The binder, an antibody Fv, covered a largely acidic surface of a bacterial dehydratase, where helices and adjoining loops displayed aspartates and glutamates among aliphatic side chains. No binder was made or tested, and all structures and binding effects were computed.

Target sequence: MTPRGIEVVEIGQTATYARTVTEADVDLFAELSGDDHPQHVDEAYSRGTRFGERIAHGALLVAYMSASSTRWVQRWLTGRTSQSTVSYGYDRVRFIRPVRFGDTVEVTHAVDEIDAGADRFVAAVTVTNQDGIVVAAARHVMKFV

Starting design: VH: QVQLQESGPGLVAPSQSLSITCTVSGFSLILHRINWVRQPPGKGLEWLGMIKLLGNTNYNSALKSRLSISKDNSKSQVFLKMNSLHTDDTARYYCARFSSSRDHYWGQGTTLTVSS VL: DIVLTQSPASLSASVGETVTITCRASGNIYGALAWYQQKQGKSPQLLVYSASKLADGVPSRFSGSGSGTQYSLKINSLQPEDFGSYYCQHYSYYSSTFGGGTKLEIK

Modelled complex:
């Protein structure tokens, strides 16, 4: 009997994704998404705000969370099950600290809940900067189909 | 080394179309916006428009009905097209890369004369 | 759209004098102002960015200042090579605009 894909999933299975955030990354995301708020794209405007400079979009960090889930699937599911997963969404997304140009962020995607009866699992997703400070967090709900 | 170089037709008759090419080197067009600026003889600088990283454009509102900016990232070229030329369009045309900091780079410019 | 009003349009001064060129923006530009020098037949050359920061290789006799809507370029102790035209520029993600220019003639 072929095991269900959910049976491959274990609490603590982790993958990471790291990115050094650049001005070009933020400019590209603004153009792609249409989110061209001056706090993200206008240096002079941003200098006058409490942040003092341009900052990355919170949504860009969620895109990096999505990238980390792809690395998680590659690491833990590829070659171990024929079933696919879909994202059921990100719960409790929090943007805790600003991310600035030159910051290196690391996304850690770690399974911390499994509901085998529902073919679902939840990963704790944490984004930390180069100083080990948490800058964003969410809970990623994934389901086998 | 960052360089921009314009090339164009030099002389064009009224009512025809202008096409000017900006060839860039030392940087990638997927990472930097390119602006077009013109300067009529003895007059000031007039911004025409820009093309952004993914190919979206912004234009000087007074001229936008006649302007089109496009690019070919693989050839490192940016194109300015202007339709329905008038003698008032006689100017030196520049391509330029601007930033919020010290990284401002201009081509040498190319002169367009619109004359019968 | 931001409009820059530059004054004076022309200026004559002697070597050794101090001159000031002004640039007024139609709305707050948060210090996003550059100054250029242009010699006849040449491309504009950056002098000042971010309102007050000198570009590399620019002599210290040049200085920029201002905030909000009011900006200035000051040239102390004019030299013969300072003759030419000067432009202020506001550049943003959305657009760019230039002041009308100041022609500086050395007596």
């Amino acid at each position: 009997m072929t095991p269900r894909g959910i049976e491959v999933v274990e609490i603590g299975q982790t993958a990471t994704y790291a990115r050094t955030v650049t001005e070009a990354d933020v400019d590209l995301f603004a153009e792609l998404s249409g989110d061209d708020h001056p706090q993200h794209v206008d240096e002079a405007y941003s200098r006058g705000t409490r942040f003092g400079e341009r900052i990355a979009h919170g949504a860009l960090l969620v895109a990096y969370m999505s990238a980390s889930s792809t690395r998680w699937v590659q690491r833990w599911l590829t070659g171990r099950t024929s079933q696919s997963t879909v994202s059921y969404g990100y719960d409790r997304v929090r943007f805790i600290r600003p991310v600035r140009f030159g910051d290196t962020v690391e996304v850690t995607h770690a399974v911390d809940e499994i509901d085998a009866g529902a073919d679902r699992f939840v990963a704790a997703v944490t984004v930390t900067n180069q100083d080990g400070i948490v800058v964003a967090a969410a809970r990623h709900v994934m389901k086998f189909v | 080394q960052v360089q921009l170089q314009e090339s164009g037709p030099g002389l064009v008759a009224p009512s025809q179309s202008l096409s000017i090419t900006c060839t860039v080197s030392g940087f990638s067009l997927i990472l930097h916006r390119i602006n077009w600026v013109r300067q009529p003889p003895g007059k000031g600088l007039e911004w025409l428009g820009m093309i952004k990283l993914l190919g979206n454009t912004n234009y000087n509102s007074a001229l936008k009905s006649r302007l089109s900016i496009s690019k070919d990232n693989s050839k490192s070229q940016v194109f300015l097209k202007m339709n329905s030329l008038h003698t008032d369009d006689t100017a030196r045309y520049y391509c330029a890369r601007f930033s919020s900091s010290r990284d401002h780079y201009w081509g040498q410019g190319t002169t367009l004369t619109v004359s019968s | 759209d931001i409009v820059l009003t530059q004054s004076p349009a022309s200026l004559s001064a002697s070597v050794g004098e101090t001159v000031t060129i002004t640039c007024r923006a139609s709305g707050n530009i948060y210090g996003a102002l550059a100054w250029y020098q242009q010699k006849q037949g040449k491309s504009p050359q950056l002098l000042v960015y971010s309102a007050s920061k000198l570009a590399d290789g620019v002599p210290s006799r040049f200085s920029g200042s201002g905030s909000g809507t009011q900006y200035s370029l000051k040239i102390n102790s004019l030299q013969p090579e300072d003759f030419g035209s000067y432009y202020c520029q506001h550049y943003s993600y959305y657009s760019s605009t230039f002041g009308g220019g100041t022609k500086l003639e050395i007596k």

Residues were numbered sequentially along each chain, without an antibody numbering scheme. In the starting model, heavy Arg33 formed a salt bridge with target Asp27, CDR-H2 lay against target Leu28, Glu31 and Leu32, and heavy Ser100 met target Glu43. Light Tyr30 rested on target Ala44 and Tyr45, while CDR-L3 reached target Asp36 and Val41. Each mutant was built from and compared with the incumbent, the best design up to that point.

When heavy L53Y + heavy N56R + light I29Y was introduced, the predicted verdict for binding was impairment. Heavy Leu53 had packed against target Leu28, heavy Asn56 had hydrogen-bonded to target Glu31, and light Ile29 had only grazed target Ala44. The mutant could not be placed reliably on the target. Larger side chains may have crowded CDR-H2, but their effects were not separable.

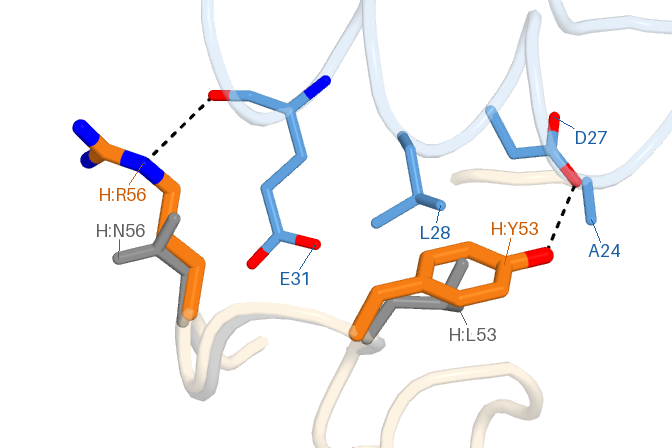
Heavy L53Y + heavy N56R near target Asp27, Leu28 and Glu31, with old side chains in gray, new ones in orange and target residues in blue. Dashes in these pictures mark polar contacts in a single prediction; the text counts only contacts that most of the models share.

In predicted binding, the heavy L54F mutant was impaired. This CDR-H2 leucine had nestled against target Leu28, Glu31 and Leu32, and phenylalanine left no dependable model of the complex. Since both residues are hydrophobic, the site appeared to select for shape.

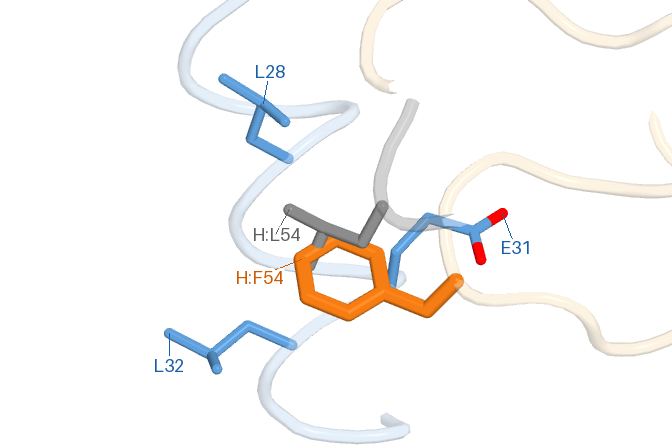
Heavy L54F beside target Leu28, Glu31 and Leu32.

Taken alone, light Y94H was predicted to leave binding about as tight as the incumbent's. In CDR-L3, tyrosine had hydrogen-bonded to the backbone of target Asp36, and histidine also bonded to that residue. One polar contact apparently stood in for another. Heavy Leu31 gained contact with target Ala24, but the substitution was not kept.

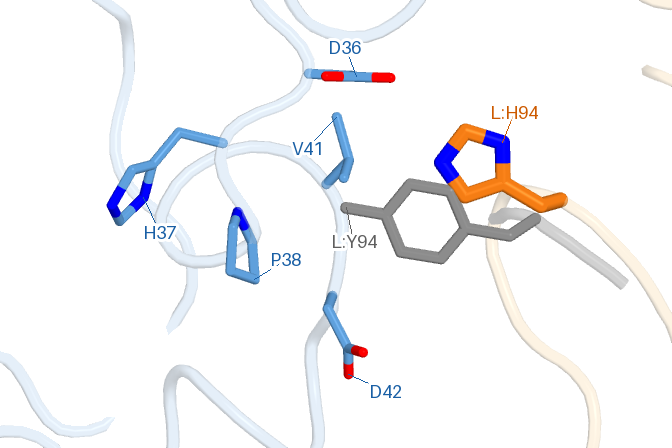
Light Y94H beside target Asp36, Pro38 and Val41.

The modelled grip of heavy L53N + heavy L54I + light Y94R was looser than before. Both CDR-H2 leucines on target Leu28 were replaced, as was the tyrosine at target Asp36, and no credible binding mode emerged. A polar asparagine and a β-branched isoleucine may have suited the hydrophobic patch poorly, although neither could be blamed individually.

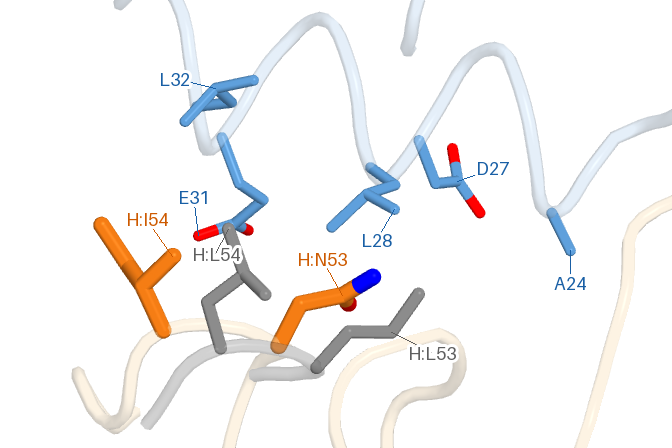
Heavy L53N + heavy L54I near target Leu28, Glu31 and Leu32.

With heavy L53F introduced, the computed verdict was impaired binding. Leucine had combined packing on target Leu28 with a backbone hydrogen bond to target Glu31, whereas the mutant's position was uncertain. A rigid ring may have been too bulky to let the backbone approach as closely.

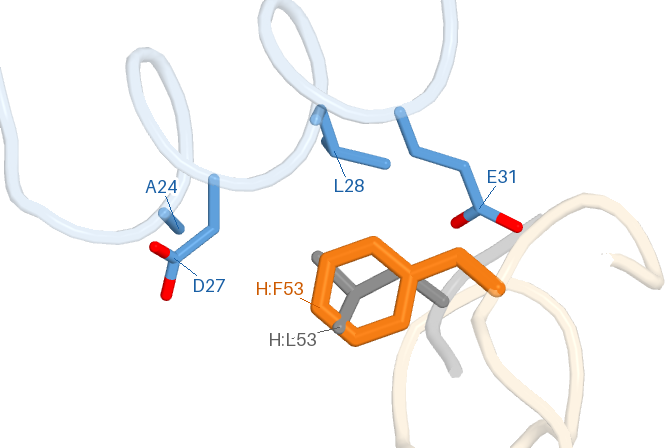
Heavy L53F beside target Ala24, Asp27, Leu28 and Glu31.

As to binding, the light Y94R mutant was predicted to be essentially unchanged. Arginine exchanged the hydrogen bond to the backbone of target Asp36 for a salt bridge with its carboxylate. The cost of stripping water from both charges may have cancelled the attraction, and the starting design remained the incumbent.

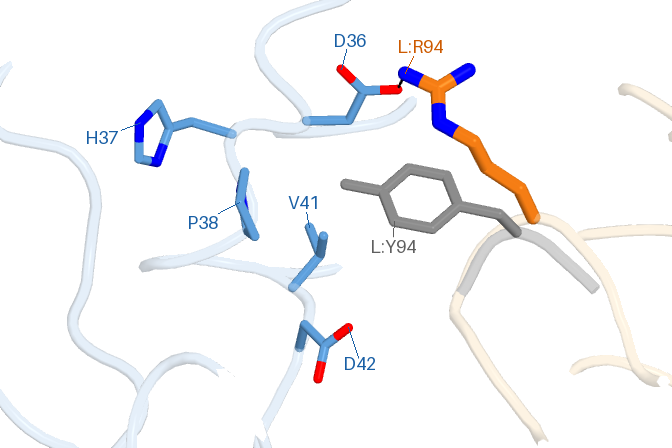
Light Y94R beside target Asp36, Val41 and Asp42.

On its own, light Y30E was expected to bind about as tightly as the incumbent. This CDR-L1 position kept its contact with target Ala44, left target Tyr45, and gained packing and a backbone hydrogen bond with target Arg47. Light Tyr94 also settled against target Val41 and Asp42. The new contacts seemed only to offset the loss of aromatic packing, and glutamate was not retained.

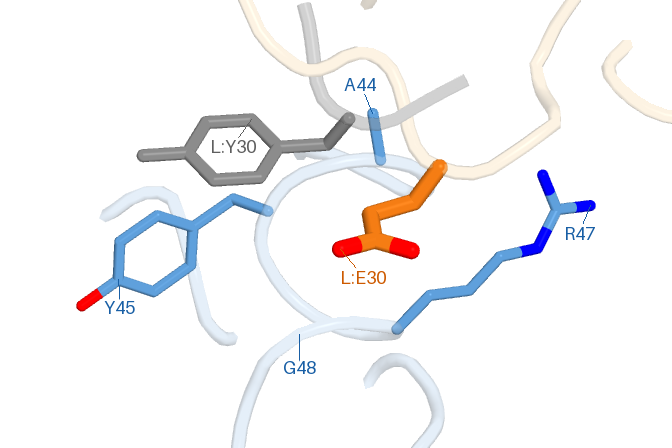
Light Y30E beside target Ala44, Tyr45 and Arg47.

The light Y30N mutant's predicted grip was tighter than before. Asparagine engaged target Ala44 and Arg47 much as glutamate had, but also hydrogen-bonded to the Ala44 backbone. An amide can donate a hydrogen bond where a carboxylate cannot, which plausibly explained the difference. Light Gly31 gained a backbone hydrogen bond to target Arg47, and light Tyr94 a contact with target Asp42. This mutant became the incumbent.

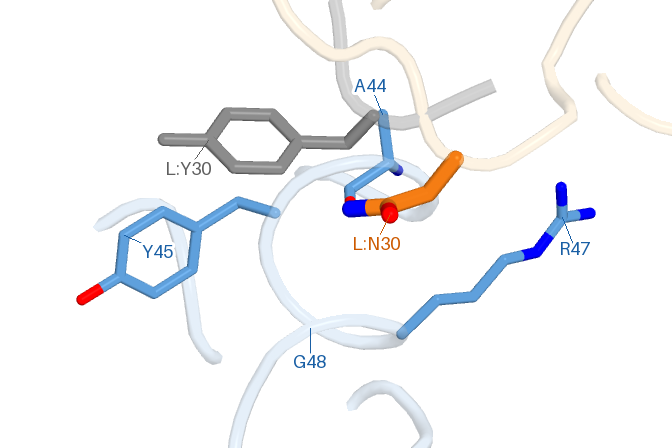
Light Y30N beside target Ala44, Tyr45 and Arg47.

When heavy L53F was introduced into this new background, the prediction was again impairment. With the leucine on target Leu28 replaced, the complex once more lacked a trustworthy arrangement. The added light-chain contacts evidently did not compensate.

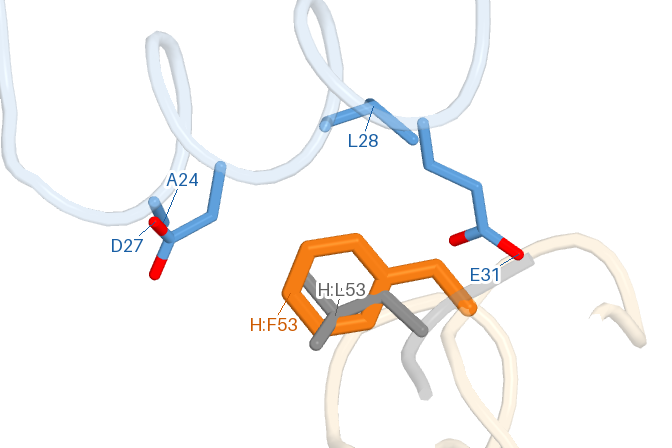
Heavy L53F near target Ala24, Asp27, Leu28 and Glu31.

In computed binding, heavy L54K + heavy N56H + light N30V was severely impaired. It removed a leucine from target Leu28 and Leu32, along with the asparagines that had bonded to target Glu31 and Ala44. New contacts could not be assigned. Disturbing both chains at once may have accounted for the size of the loss.

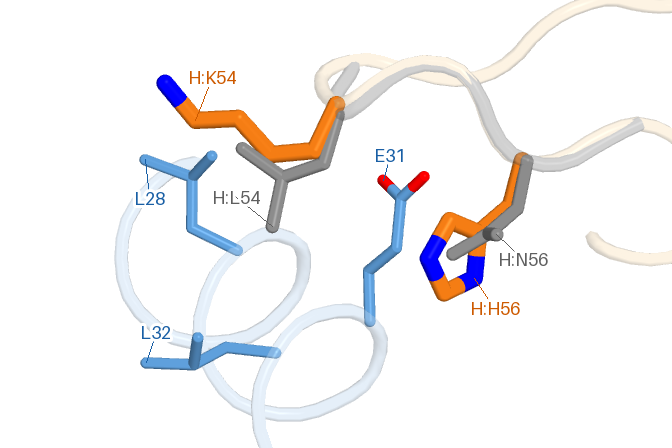
Heavy L54K + heavy N56H, laid onto the earlier design's pose, near target Leu28, Glu31 and Leu32.

Taken together, heavy G55A + light G31D + light Y94W was predicted to bind about as tightly as the incumbent. Heavy Ala55 lost glycine's backbone hydrogen bond to target Glu31 and scarcely reached that residue. Light Asp31 kept the backbone bond to target Arg47 and added packing there. Light Trp94 gave up the bond to target Asp36 but touched target Pro38 as well as Val41 and Asp42. Gains and losses may have balanced, and none of the substitutions was carried forward.

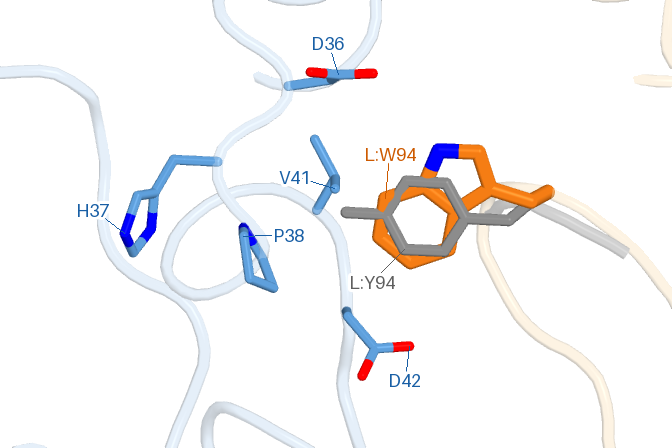
Light Y94W beside target Asp36, Pro38, Val41 and Asp42.

The modelled grip of light N30D + light Y93F + light Y94A was far looser than before. Aspartate lacked the amide thought to bond with target Ala44, phenylalanine removed a hydroxyl from the ring at target Asp36 and Val41, and alanine cut away the neighbouring ring. Any of these could have contributed, as the mutant had no reliable placement to inspect.

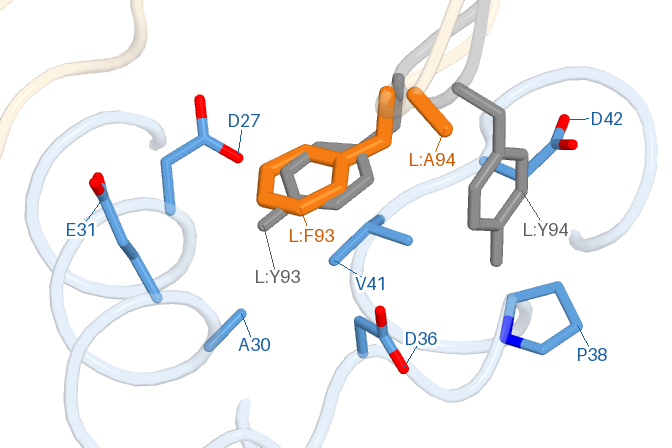
Light Y93F + light Y94A near target Asp36, Val41 and Asp42.

When light Y93W was introduced, the predicted verdict for binding was improvement. Tyrosine had touched target Asp36 and Val41, and tryptophan kept both while extending to target Asp27, Ala30 and Glu31. The broader indole probably filled space between the target's loop and helix. Heavy Leu53 gained contact with target Ala24, although light Tyr94 lost its hydrogen bond to target Asp36. The substitution joined light N30 in the incumbent.

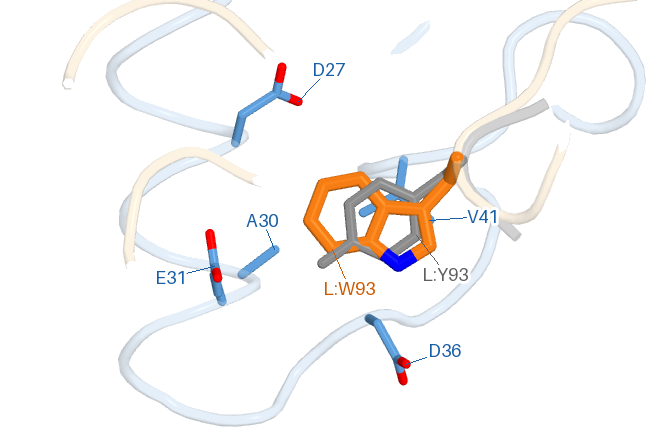
Light Y93W beside target Asp27, Ala30, Glu31, Asp36 and Val41.

As to binding, heavy L53F + heavy L54F + heavy S100G was predicted to be greatly impaired. The leucines had covered target Ala24, Leu28, Glu31 and Leu32, and the serine had touched target Glu43. No convincing complex was obtained. Each phenylalanine had already been unfavourable alone, so the role of glycine remained unknown.

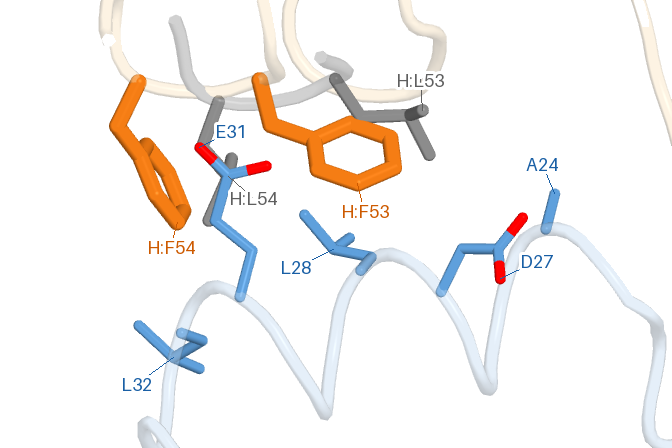
Heavy L53F + heavy L54F near target Ala24, Leu28, Glu31 and Leu32.

Taken alone, the heavy R33N mutant was expected to bind less tightly than the incumbent. The CDR-H1 arginine had paired with target Asp27, while the shorter, neutral asparagine made no lasting contact. The salt bridge apparently mattered more than relief from the nearby positive charge of target Arg54, or a new contact between heavy Lys52 and target Glu31.

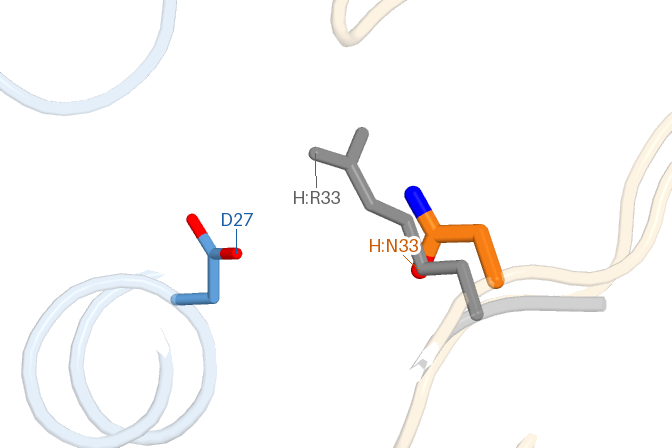
Heavy R33N beside target Asp27.

The predicted grip of heavy S100D + heavy S101R + light A32V was tighter than before. In CDR-H3, heavy Asp100 stayed against target Glu43 and formed a salt bridge with target Arg54. Heavy Arg101 paired with target Glu43, where serine had made no steady contact. Light Val32 extended alanine's packing on target Ala44 to Glu43 and Arg47. Against this, the aspartate lay near target Glu23 and Glu43, the arginine lay near target Arg54, and light Ser50 lost a hydrogen bond to target Arg47. Charge pairing and fuller packing presumably outweighed these costs, though no substitution could be credited alone. All three were kept.

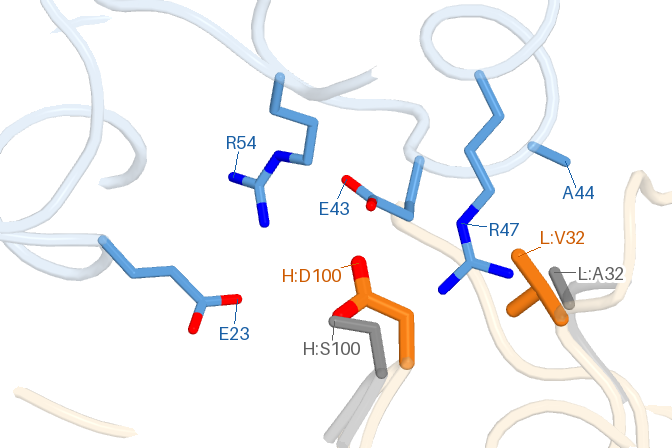
Heavy S100D + light A32V near target Glu23, Glu43, Ala44, Arg47 and Arg54.

With heavy L53I + light N30T + light Y94D introduced, the computed verdict was a large impairment of binding. β-Branched residues replaced the leucine on target Ala24 and Leu28 and the asparagine on target Ala44 and Arg47, while a carboxylate replaced the ring beside target Asp42. Poor fit and charge repulsion were both plausible, but the binding mode was too uncertain to distinguish them. The incumbent stood.

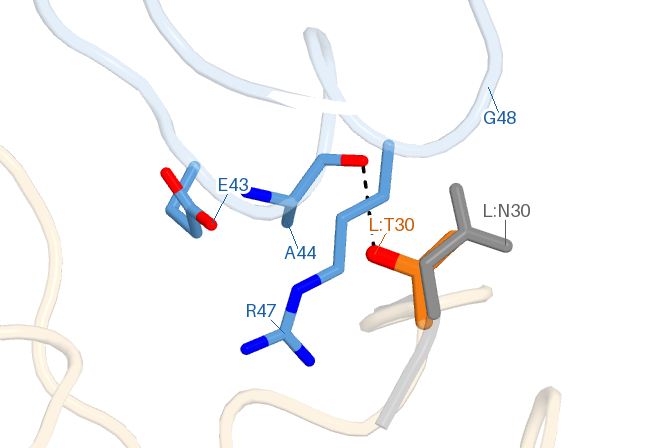
Light N30T beside target Glu43, Ala44 and Arg47.

The best design overall carried heavy S100D + heavy S101R + light Y30N + light A32V + light Y93W. It was predicted to bind far better than the starting design, with moderate confidence in the modelled interface.

Final design: VH: QVQLQESGPGLVAPSQSLSITCTVSGFSLILHRINWVRQPPGKGLEWLGMIKLLGNTNYNSALKSRLSISKDNSKSQVFLKMNSLHTDDTARYYCARFSDRRDHYWGQGTTLTVSS VL: DIVLTQSPASLSASVGETVTITCRASGNINGVLAWYQQKQGKSPQLLVYSASKLADGVPSRFSGSGSGTQYSLKINSLQPEDFGSYYCQHYSWYSSTFGGGTKLEIK

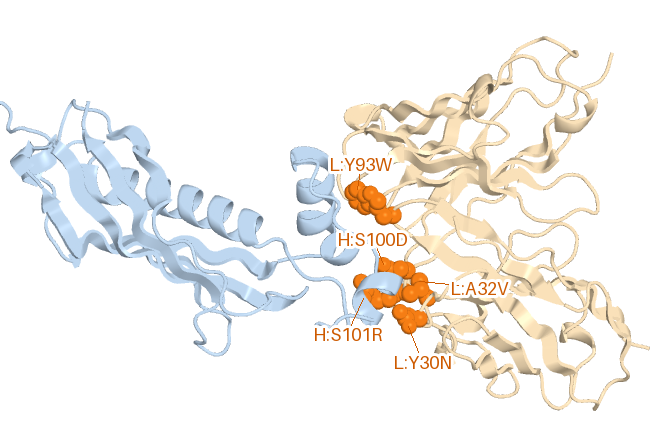
The whole final complex, with the target in pale blue, the binder in pale orange and side chains that differ from the start as orange spheres.

On the heavy chain, the predictions favoured leucines at positions 53 and 54 over the patch around target Leu28, with CDR-H2 hydrogen-bonded to target Glu31, and arginine at position 33 to reach target Asp27. On the light chain, they favoured a short amide at position 30 for the backbone of target Ala44, and a large aromatic at position 93 spanning target Asp27 to Val41. Heavy Asp100, heavy Arg101 and light Val32 were favoured as a set, offering opposite charges to target Arg54 and Glu43 and packing around target Ala44. Light position 94 tolerated histidine or arginine without benefit. The predictions argued against phenylalanine at heavy 53 or 54, loss of the heavy Arg33 salt bridge and, less certainly because it occurred only in combinations, replacement of light Asn30 or heavy Asn56.